# Reshaping a nanobody against an Fe2OG dioxygenase domain

A phenylalanine lies on a strand of the target, beside a helix and a short stretch bearing two arginines. This is the site a nanobody (VHH) is modelled to cover on an Fe2OG dioxygenase domain-containing protein from Boreoeutheria. All structures and binding effects here come from computation, not experiment.

Target sequence, possibly one domain of the protein: HRDVRQKVQLAIAQAFGISASSLYLTKPTFFSRINSTEARTAHDEYWHAHVDKVTYGSFDYTSLLYLSDYLDDFGGGRFVFMEEGANKTVEPRAGRVSFFTSGSENLHRVERVHWGTRYAVTIAFTCNPDHSIADPAFT

Starting nanobody: QVQLVESGGGLVQVGGSLRLSCVVSGSYFETAELGWYRQAPGKRREMVADINFLDSTNYAGSVKGRFTISRDNAKKTSYLQMNNVKPEDTGVYYCRLTFLNSYWGQGTQVTVSS

Here is the predicted structure of the unmutated complex.
């Protein structure tokens, strides 16, 4: 999905006031599959608060493309931005996209998945060309 | 400073069609999720349809196959095409733009008469 990556890249550039040419993919676009059992063995920190820049190092901007529906395909599993006083939640729905800066201003977690299976795709970008990855692996 | 202005509401006969428009001024149109919600008297505002910048759409079960959401980036306009309308489609229709925060229009009345 080169077109999806390009659209997300342009959306991030517009939203944060930067040039799209200053953004580079930093990891292969990767698919995540979380259920109540596999999620604990595969990524036990997903329900603990974390910062993507700390976890992944090269991320400057993170996007999540959701592929399954909250409350129809799985329970729990909402994306939660951790804010003082009140958390903000994003309810996944197939085709919905969240994107944000990867730094400490966006401490977040994913609620534990209690039933069903949550699918999402992560598309991450860096402003540092030394951490960049070319698109050809996905065309 | 995002402003949303709905138009196209009015009276429509059962089984008829109506197209609502939402013109957005300010930033975020091309990157936001655009939606239409409705509120009947004495009921909560409910989602009708939405579309994101990837053209992924979602519809309430009660309107699937009858309503179509679309957007025109050049005109910064979201559309809701309402076909085969039913009495339960009566209500105030609100345009929504979501980018970080939500922004709402003032609403346009749709009344379905038999």
């Amino acid at each position: 999905h080169r077109d999806v990556r390009q659209k997300v890249q342009l959306a991030i550039a517009q939203a944060f006031g930067i040039s799209a040419s200053s953004l580079y993919l930093t990891k292969p676009t990767f698919f995540s599959r979380i259920n109540s059992t596999e999620a604990r063995t595969a990524h036990d920190e997903y329900w603990h608060a974390h910062v993507d820049k700390v976890t992944y190092g090269s991320f400057d901007y993170t996007s999540l493309l959701y592929l399954s529906d909250y409350l129809d395909d799985f329970g729990g599993g909402r994306f939660v931005f951790m804010e003082e006083g009140a958390n903000k939640t994003v309810e996944p729905r197939a085709g919905r996209v969240s994107f944000f800066t990867s730094g400490s201003e966006n401490l977040h977690r994913v609620e534990r998945v209690h039933w069903g299976t949550r699918y999402a795709v992560t598309i991450a970008f860096t402003c540092n060309p030394d951490h960049s990855i070319a698109d050809p692996a996905f065309t | 400073q995002v402003q949303l202005v709905e138009s196209g509401g009015g009276l429509v006969q059962v089984g008829g069609s109506l197209r609502l428009s939402c013109v957005v001024s300010g930033s975020y149109f091309e990157t936001a999720e655009l939606g239409w919600y409705r509120q009947a008297p004495g009921k909560r505002r409910e989602m009708v349809a939405d579309i994101n910048f990837l053209d992924s759409t979602n519809y309430a079960g009660s309107v699937k196959g009858r309503f179509t959401i679309s957007r025109d980036n050049a005109k910064k306009t979201s559309y809701l095409q309402m076909n085969n309308v039913k009495p339960e489609d009566t209500g105030v229709y609100y345009c929504r733009l979501t980018f970080l925060n939500s922004y709402w229009g003032q609403g346009t009345q749709v009344t379905v008469s038999s």

Numbering runs sequentially along each chain, without an antibody scheme, and both chains start out with a Phe99. Every replacement is in the binder. Each mutant is built on and compared with the current lead, initially the starting nanobody.

## S56R

Binder Ser56, in CDR2, rests against target Gly95. Could you say whether S56R is favourable for binding?

Prediction: No, unfavourable. The mutant cannot be placed reliably. A long, positive side chain may be crowded here, and repelled by target Arg93 and Arg96.

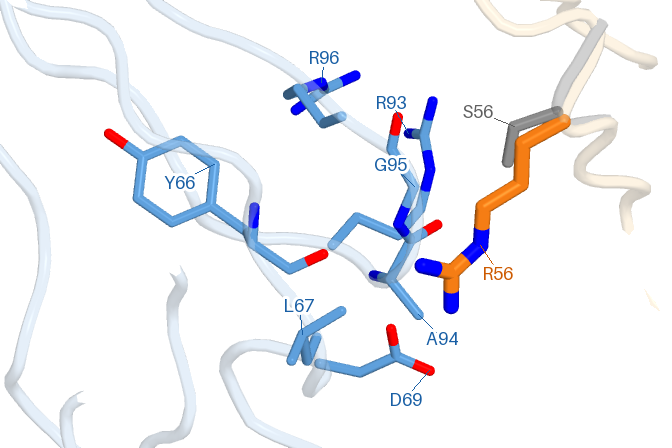
S56R laid onto the earlier pose near target Arg93, Gly95 and Arg96, with the old side chain gray, the new one orange and target residues blue. Here and below, any dashes link polar atoms that lie close in one sampled model; the text counts only contacts that most of the models share.

## N52D, F53L and S56I

In CDR2, Asn52 hydrogen-bonds to the backbone of target Gly95, and Ser56 touches the same glycine. Phe53 nestles among target Lys7, Val8, Ala11, Val97 and Phe99. Do N52D, F53L and S56I together improve affinity?

Prediction: No, affinity drops. No dependable pose emerges, and the blame cannot be divided among three simultaneous replacements.

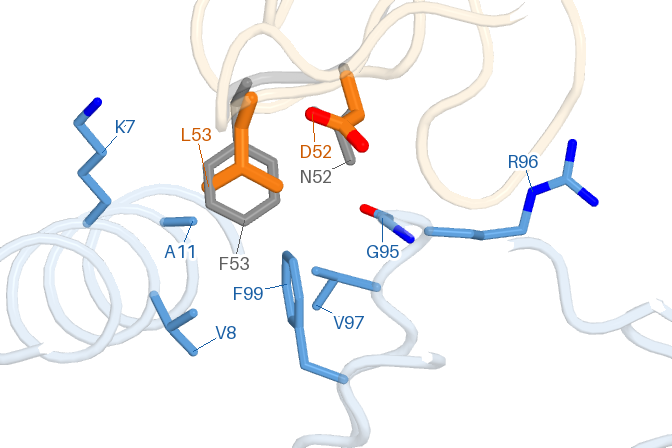
F53L and N52D laid onto the earlier pose near target Val8, Ala11, Gly95 and Val97.

## N52D

Binder Asn52 makes its hydrogen bond to the target's Gly95 backbone. If we make N52D alone, do we lose affinity?

Prediction: Yes, affinity falls, and the pose is uncertain. Aspartate keeps the shape but lacks the amide NH2, which suggests that this position needs a hydrogen-bond donor or tolerates charge poorly.

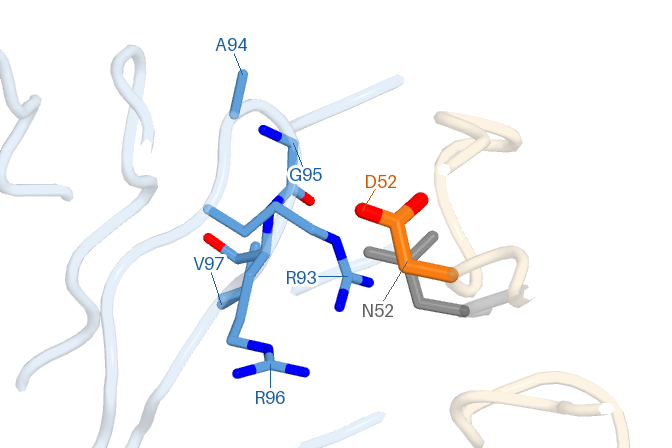
N52D beside target Ala94, Gly95 and Arg96.

## F53G

The ring of binder Phe53 spans the target's helix (Lys7, Val8, Ala11) and strand (Val97, Phe99). Would you expect F53G to improve, impair or maintain binding?

Prediction: Likely impairs. The model finds no convincing placement. Glycine has no side chain, so this largely hydrophobic patch is presumably left unfilled.

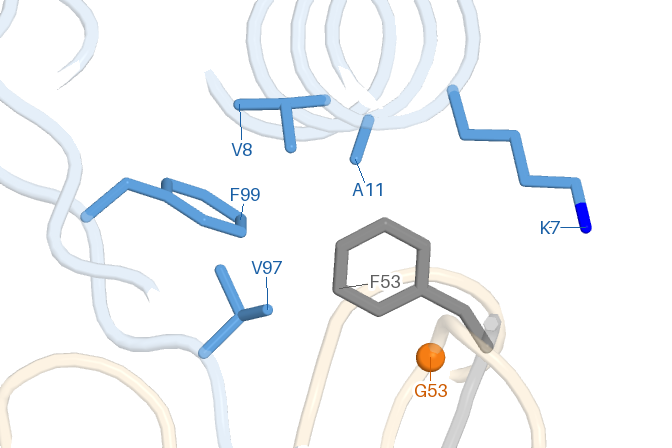
F53G with target Lys7, Val8, Ala11, Val97 and Phe99.

## F53W and L54V

Next to Phe53 and its helix-and-strand patch, binder Leu54 lies against target Lys7 and Val97. Is F53W with L54V a favourable change?

Prediction: No, unfavourable, with no trustworthy pose. Tryptophan may be too large, or valine too short; the pair does not tell us which.

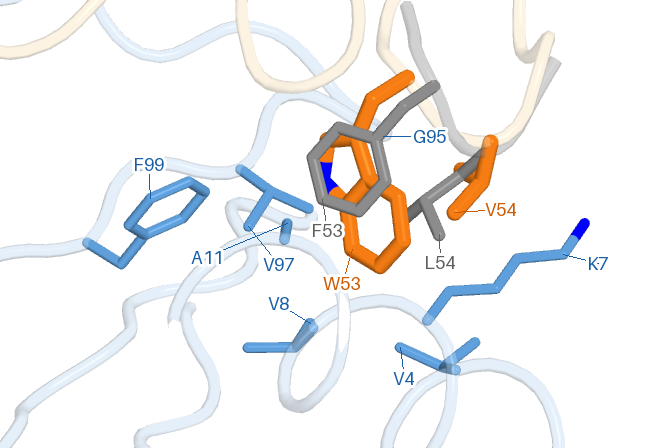
F53W and L54V near target Val4, Lys7, Val8 and Val97.

## E33W, S56Y and F99Y

Binder Glu33, in CDR1, forms salt bridges with target Arg93 and Arg96. Ser56 touches target Gly95, and the binder's CDR3 Phe99 meets target Ala15 and Phe99. Can you tell whether E33W, S56Y and F99Y improve affinity?

Prediction: No, affinity drops. The binding mode is unresolved. Losing the acid that pairs with the arginines is a plausible cause, though either tyrosine could contribute.

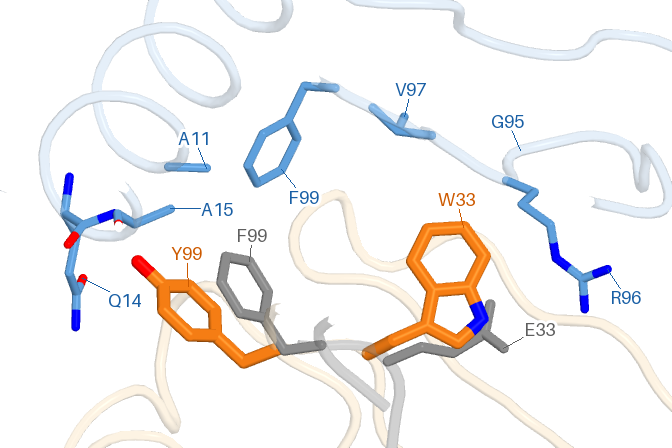
F99Y and E33W near target Ala15, Arg96 and Phe99.

## E33D

Binder Glu33 reaches both target Arg93 and Arg96. Does making E33D cost us affinity?

Prediction: Yes, affinity falls, and no reliable pose remains. Aspartate keeps the charge but is one carbon shorter, so reach appears to matter too.

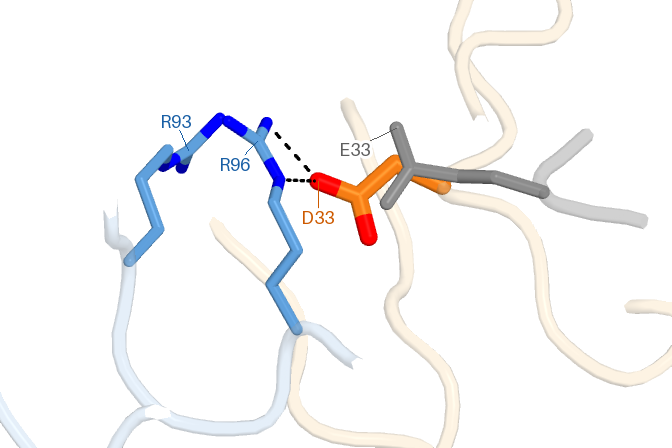
E33D facing target Arg93 and Arg96.

## F99K

The binder's Phe99 sits against target Ala15 and Phe99. What is your estimate for F99K: is binding improved, impaired or maintained?

Prediction: Likely maintained, and the current lead stays. Lys99 only grazes target Ala15, so the binder's ring seems to contribute little here.

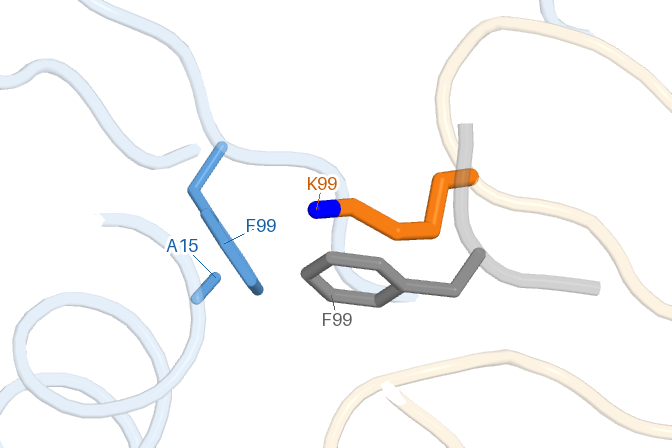
F99K near target Ala15 and Phe99.

## F53I

Back in CDR2, Phe53 contacts target Lys7, Val8, Ala11, Val97 and Phe99. Would F53I be favourable for binding?

Prediction: No, unfavourable. The mutant has no well-defined placement. Isoleucine is hydrophobic, but its branched chain probably cannot cover the patch as a flat ring does.

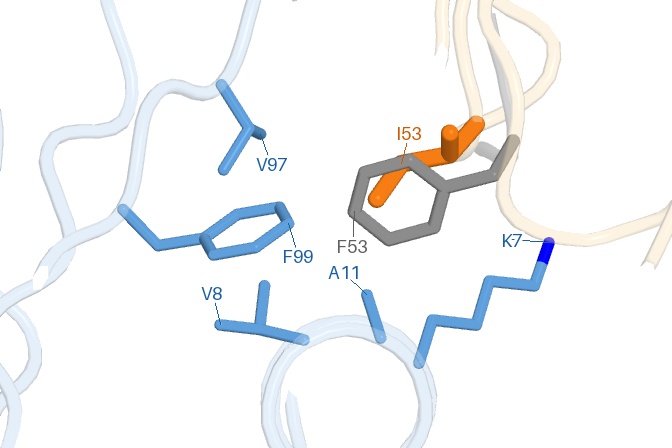
F53I among target Val8, Ala11, Val97 and Phe99.

## L54A, F99L and N101D

Binder Leu54 touches target Lys7 and Val97. In CDR3, Phe99 meets target Ala15 and Phe99, while Asn101 brushes target Lys88. Do L54A, F99L and N101D raise affinity?

Prediction: No, affinity is about steady, and the current lead is kept. The pose shifts: Ala54 skims target Gly95, Leu99 lies against target Phe99, and Asp101 has no lasting contact.

Binder Tyr28 now touches target Leu10 and Ala11 and makes a backbone hydrogen bond with Gln14. Meanwhile, binder Asn52 and Ser56 let go of Gly95, and Phe53 leaves Val8. The gains and losses seem to cancel.

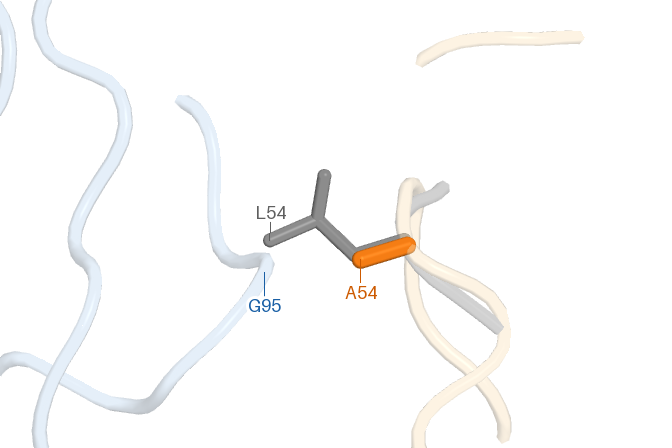
L54A near target Gly95, with the old binder laid onto the new pose.

## F53R

Binder Phe53 covers target Val8, Ala11, Val97 and Phe99 and touches Lys7. If we make F53R, is affinity lost?

Prediction: Yes, affinity falls, with no credible pose. A positive charge probably suits neither the hydrophobic patch nor the neighbouring target lysine.

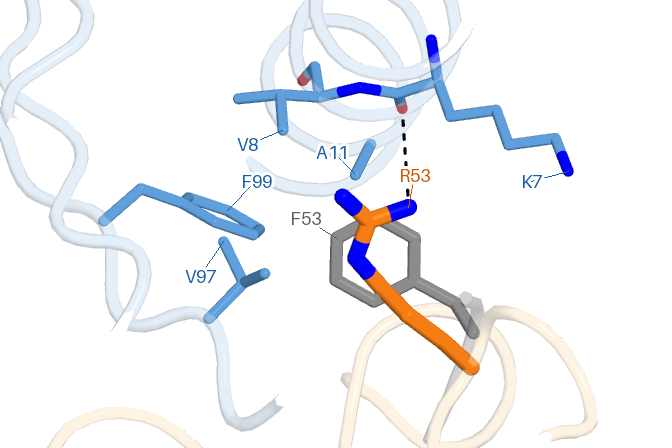
F53R with target Lys7, Val8, Ala11 and Val97.

## L54A and D55N

Binder Leu54 leans on target Lys7 and Val97, while Asp55, also in CDR2, has no consistent target contact. Are L54A and D55N likely to improve, impair or maintain binding?

Prediction: Likely to impair. The complex cannot be modelled with confidence. Trimming the leucine may cost packing, but L54A also appears in a neutral mutant, so D55N or the combination could be responsible.

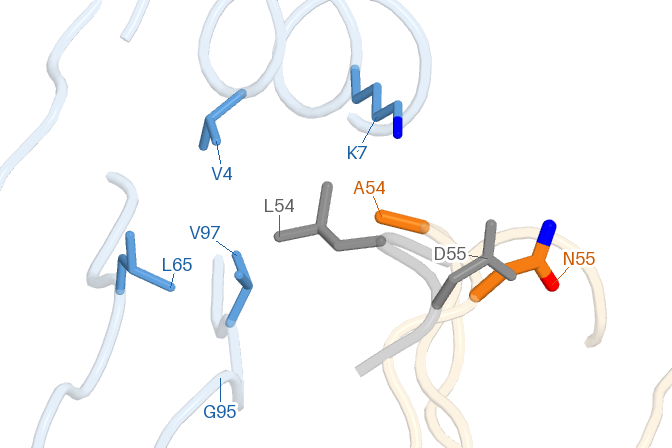
L54A and D55N near target Lys7, Gly95 and Val97.

## F99R

In CDR3, the binder's Phe99 contacts target Ala15 and Phe99. Could you say whether F99R is a favourable change?

Prediction: Yes, strongly favourable, and this mutant becomes the current lead. Arg99 lies against target Phe99 and hydrogen-bonds to its backbone. Binder Glu30 and Asn101 gain hydrogen bonds to target Gln14 and Lys88, respectively, and binder Leu100 reaches target Phe81. The Glu33 salt bridge to target Arg93 and the Phe53 contact with target Lys7 are lost.

Lysine is neutral in its predicted effect here, so charge alone is an unlikely explanation. Arginine's flat guanidinium group can combine packing with hydrogen bonding, which may settle CDR3 against the target.

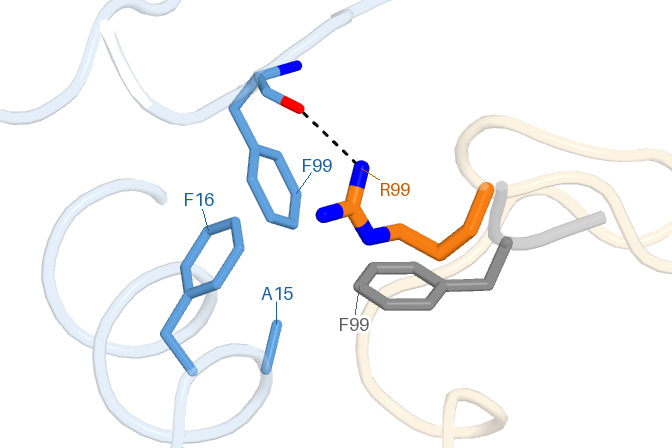
F99R beside target Ala15, Phe16 and Phe99.

## T31I and N58W

The current lead now carries F99R. Its CDR1 Thr31 touches target Ala11 and Gln14, and its CDR2 Asn58 touches target Arg93. Do T31I and N58W improve affinity?

Prediction: Yes, affinity improves, and both replacements join the current lead. Ile31 keeps the old contacts and adds target Ala15 and Phe99. Trp58 spreads over target Arg93, Gly95 and Arg96 and hydrogen-bonds to the Ala94 backbone. Binder Phe53 also regains target Lys7.

Isoleucine suits a nonpolar surface, and an indole can lie along arginines while donating a hydrogen bond. Either or both could explain the gain.

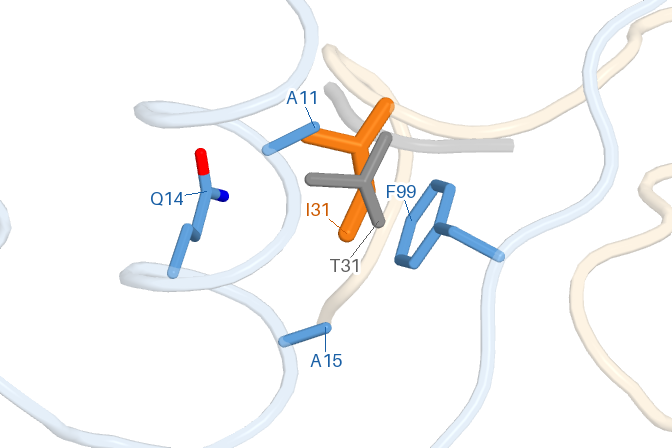
T31I with target Ala11, Gln14, Ala15 and Phe99.

## E30T, I31V and D50A

In the current lead, Glu30 of CDR1 now only brushes target Gln14, and Ile31 contacts target Ala11, Gln14, Ala15 and Phe99. Asp50 of CDR2, originally salt-bridged to target Arg93, makes just faint contact with Arg93 and Arg96. If we make E30T, I31V and D50A, do we lose affinity?

Prediction: No, we gain it, and all three are carried forward. Thr30 hydrogen-bonds to target Gln14, Val31 keeps every contact except Ala15, and Ala50 has no persistent partner. Binder Ser56 gains a hydrogen bond to the target's Gly95 backbone, while Phe53 loses Lys7 again.

The new hydrogen bonds may help, as may shedding a poorly paired charge, but no single replacement can be credited.

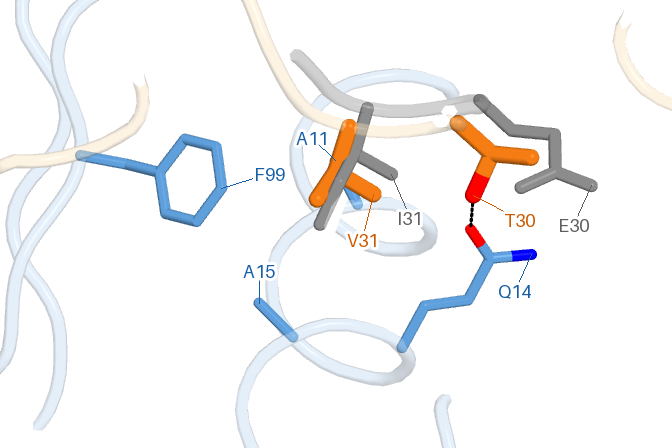
I31V and E30T near target Ala11, Gln14, Ala15 and Phe99.

## What this target wants from a binder

The best design overall carries E30T, T31V, D50A, N58W and F99R. Its predicted binding is far better than the starting nanobody's, and its interface is modelled with moderate confidence.

Final sequence: QVQLVESGGGLVQVGGSLRLSCVVSGSYFTVAELGWYRQAPGKRREMVAAINFLDSTWYAGSVKGRFTISRDNAKKTSYLQMNNVKPEDTGVYYCRLTRLNSYWGQGTQVTVSS

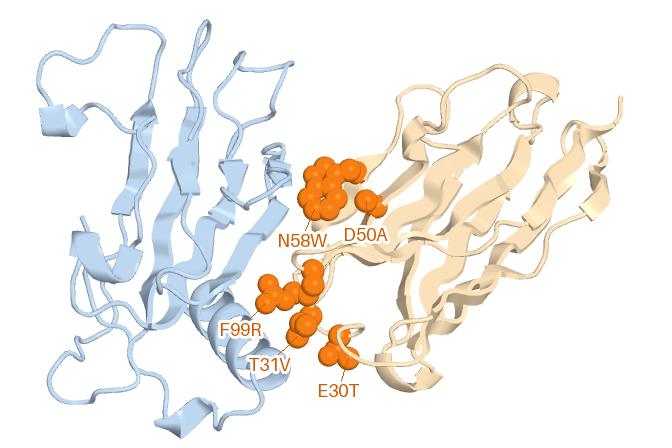
The whole final complex, with the target pale blue, the binder pale orange and side chains that differ from the start as orange spheres.

The predictions favor phenylalanine at binder position 53, covering target Val8, Ala11, Val97 and Phe99, with Leu54 alongside. They favor arginine at binder position 99, the largest single gain, against the ring and backbone of target Phe99. Binder Leu100 and Asn101 extend that contact to target Phe81 and Lys88.

Along the target's Arg93 to Arg96 stretch, they favor a full-length glutamate at binder position 33, an amide at 52 and a small hydroxyl side chain at 56. Tryptophan at 58, threonine at 30, a branched hydrophobic residue at 31 and alanine at 50 are also favored, though only as parts of combinations.

The changes to avoid, on these predictions, are replacing Phe53, shortening Glu33, making position 52 acidic and putting arginine, or probably any bulky side chain, at 56.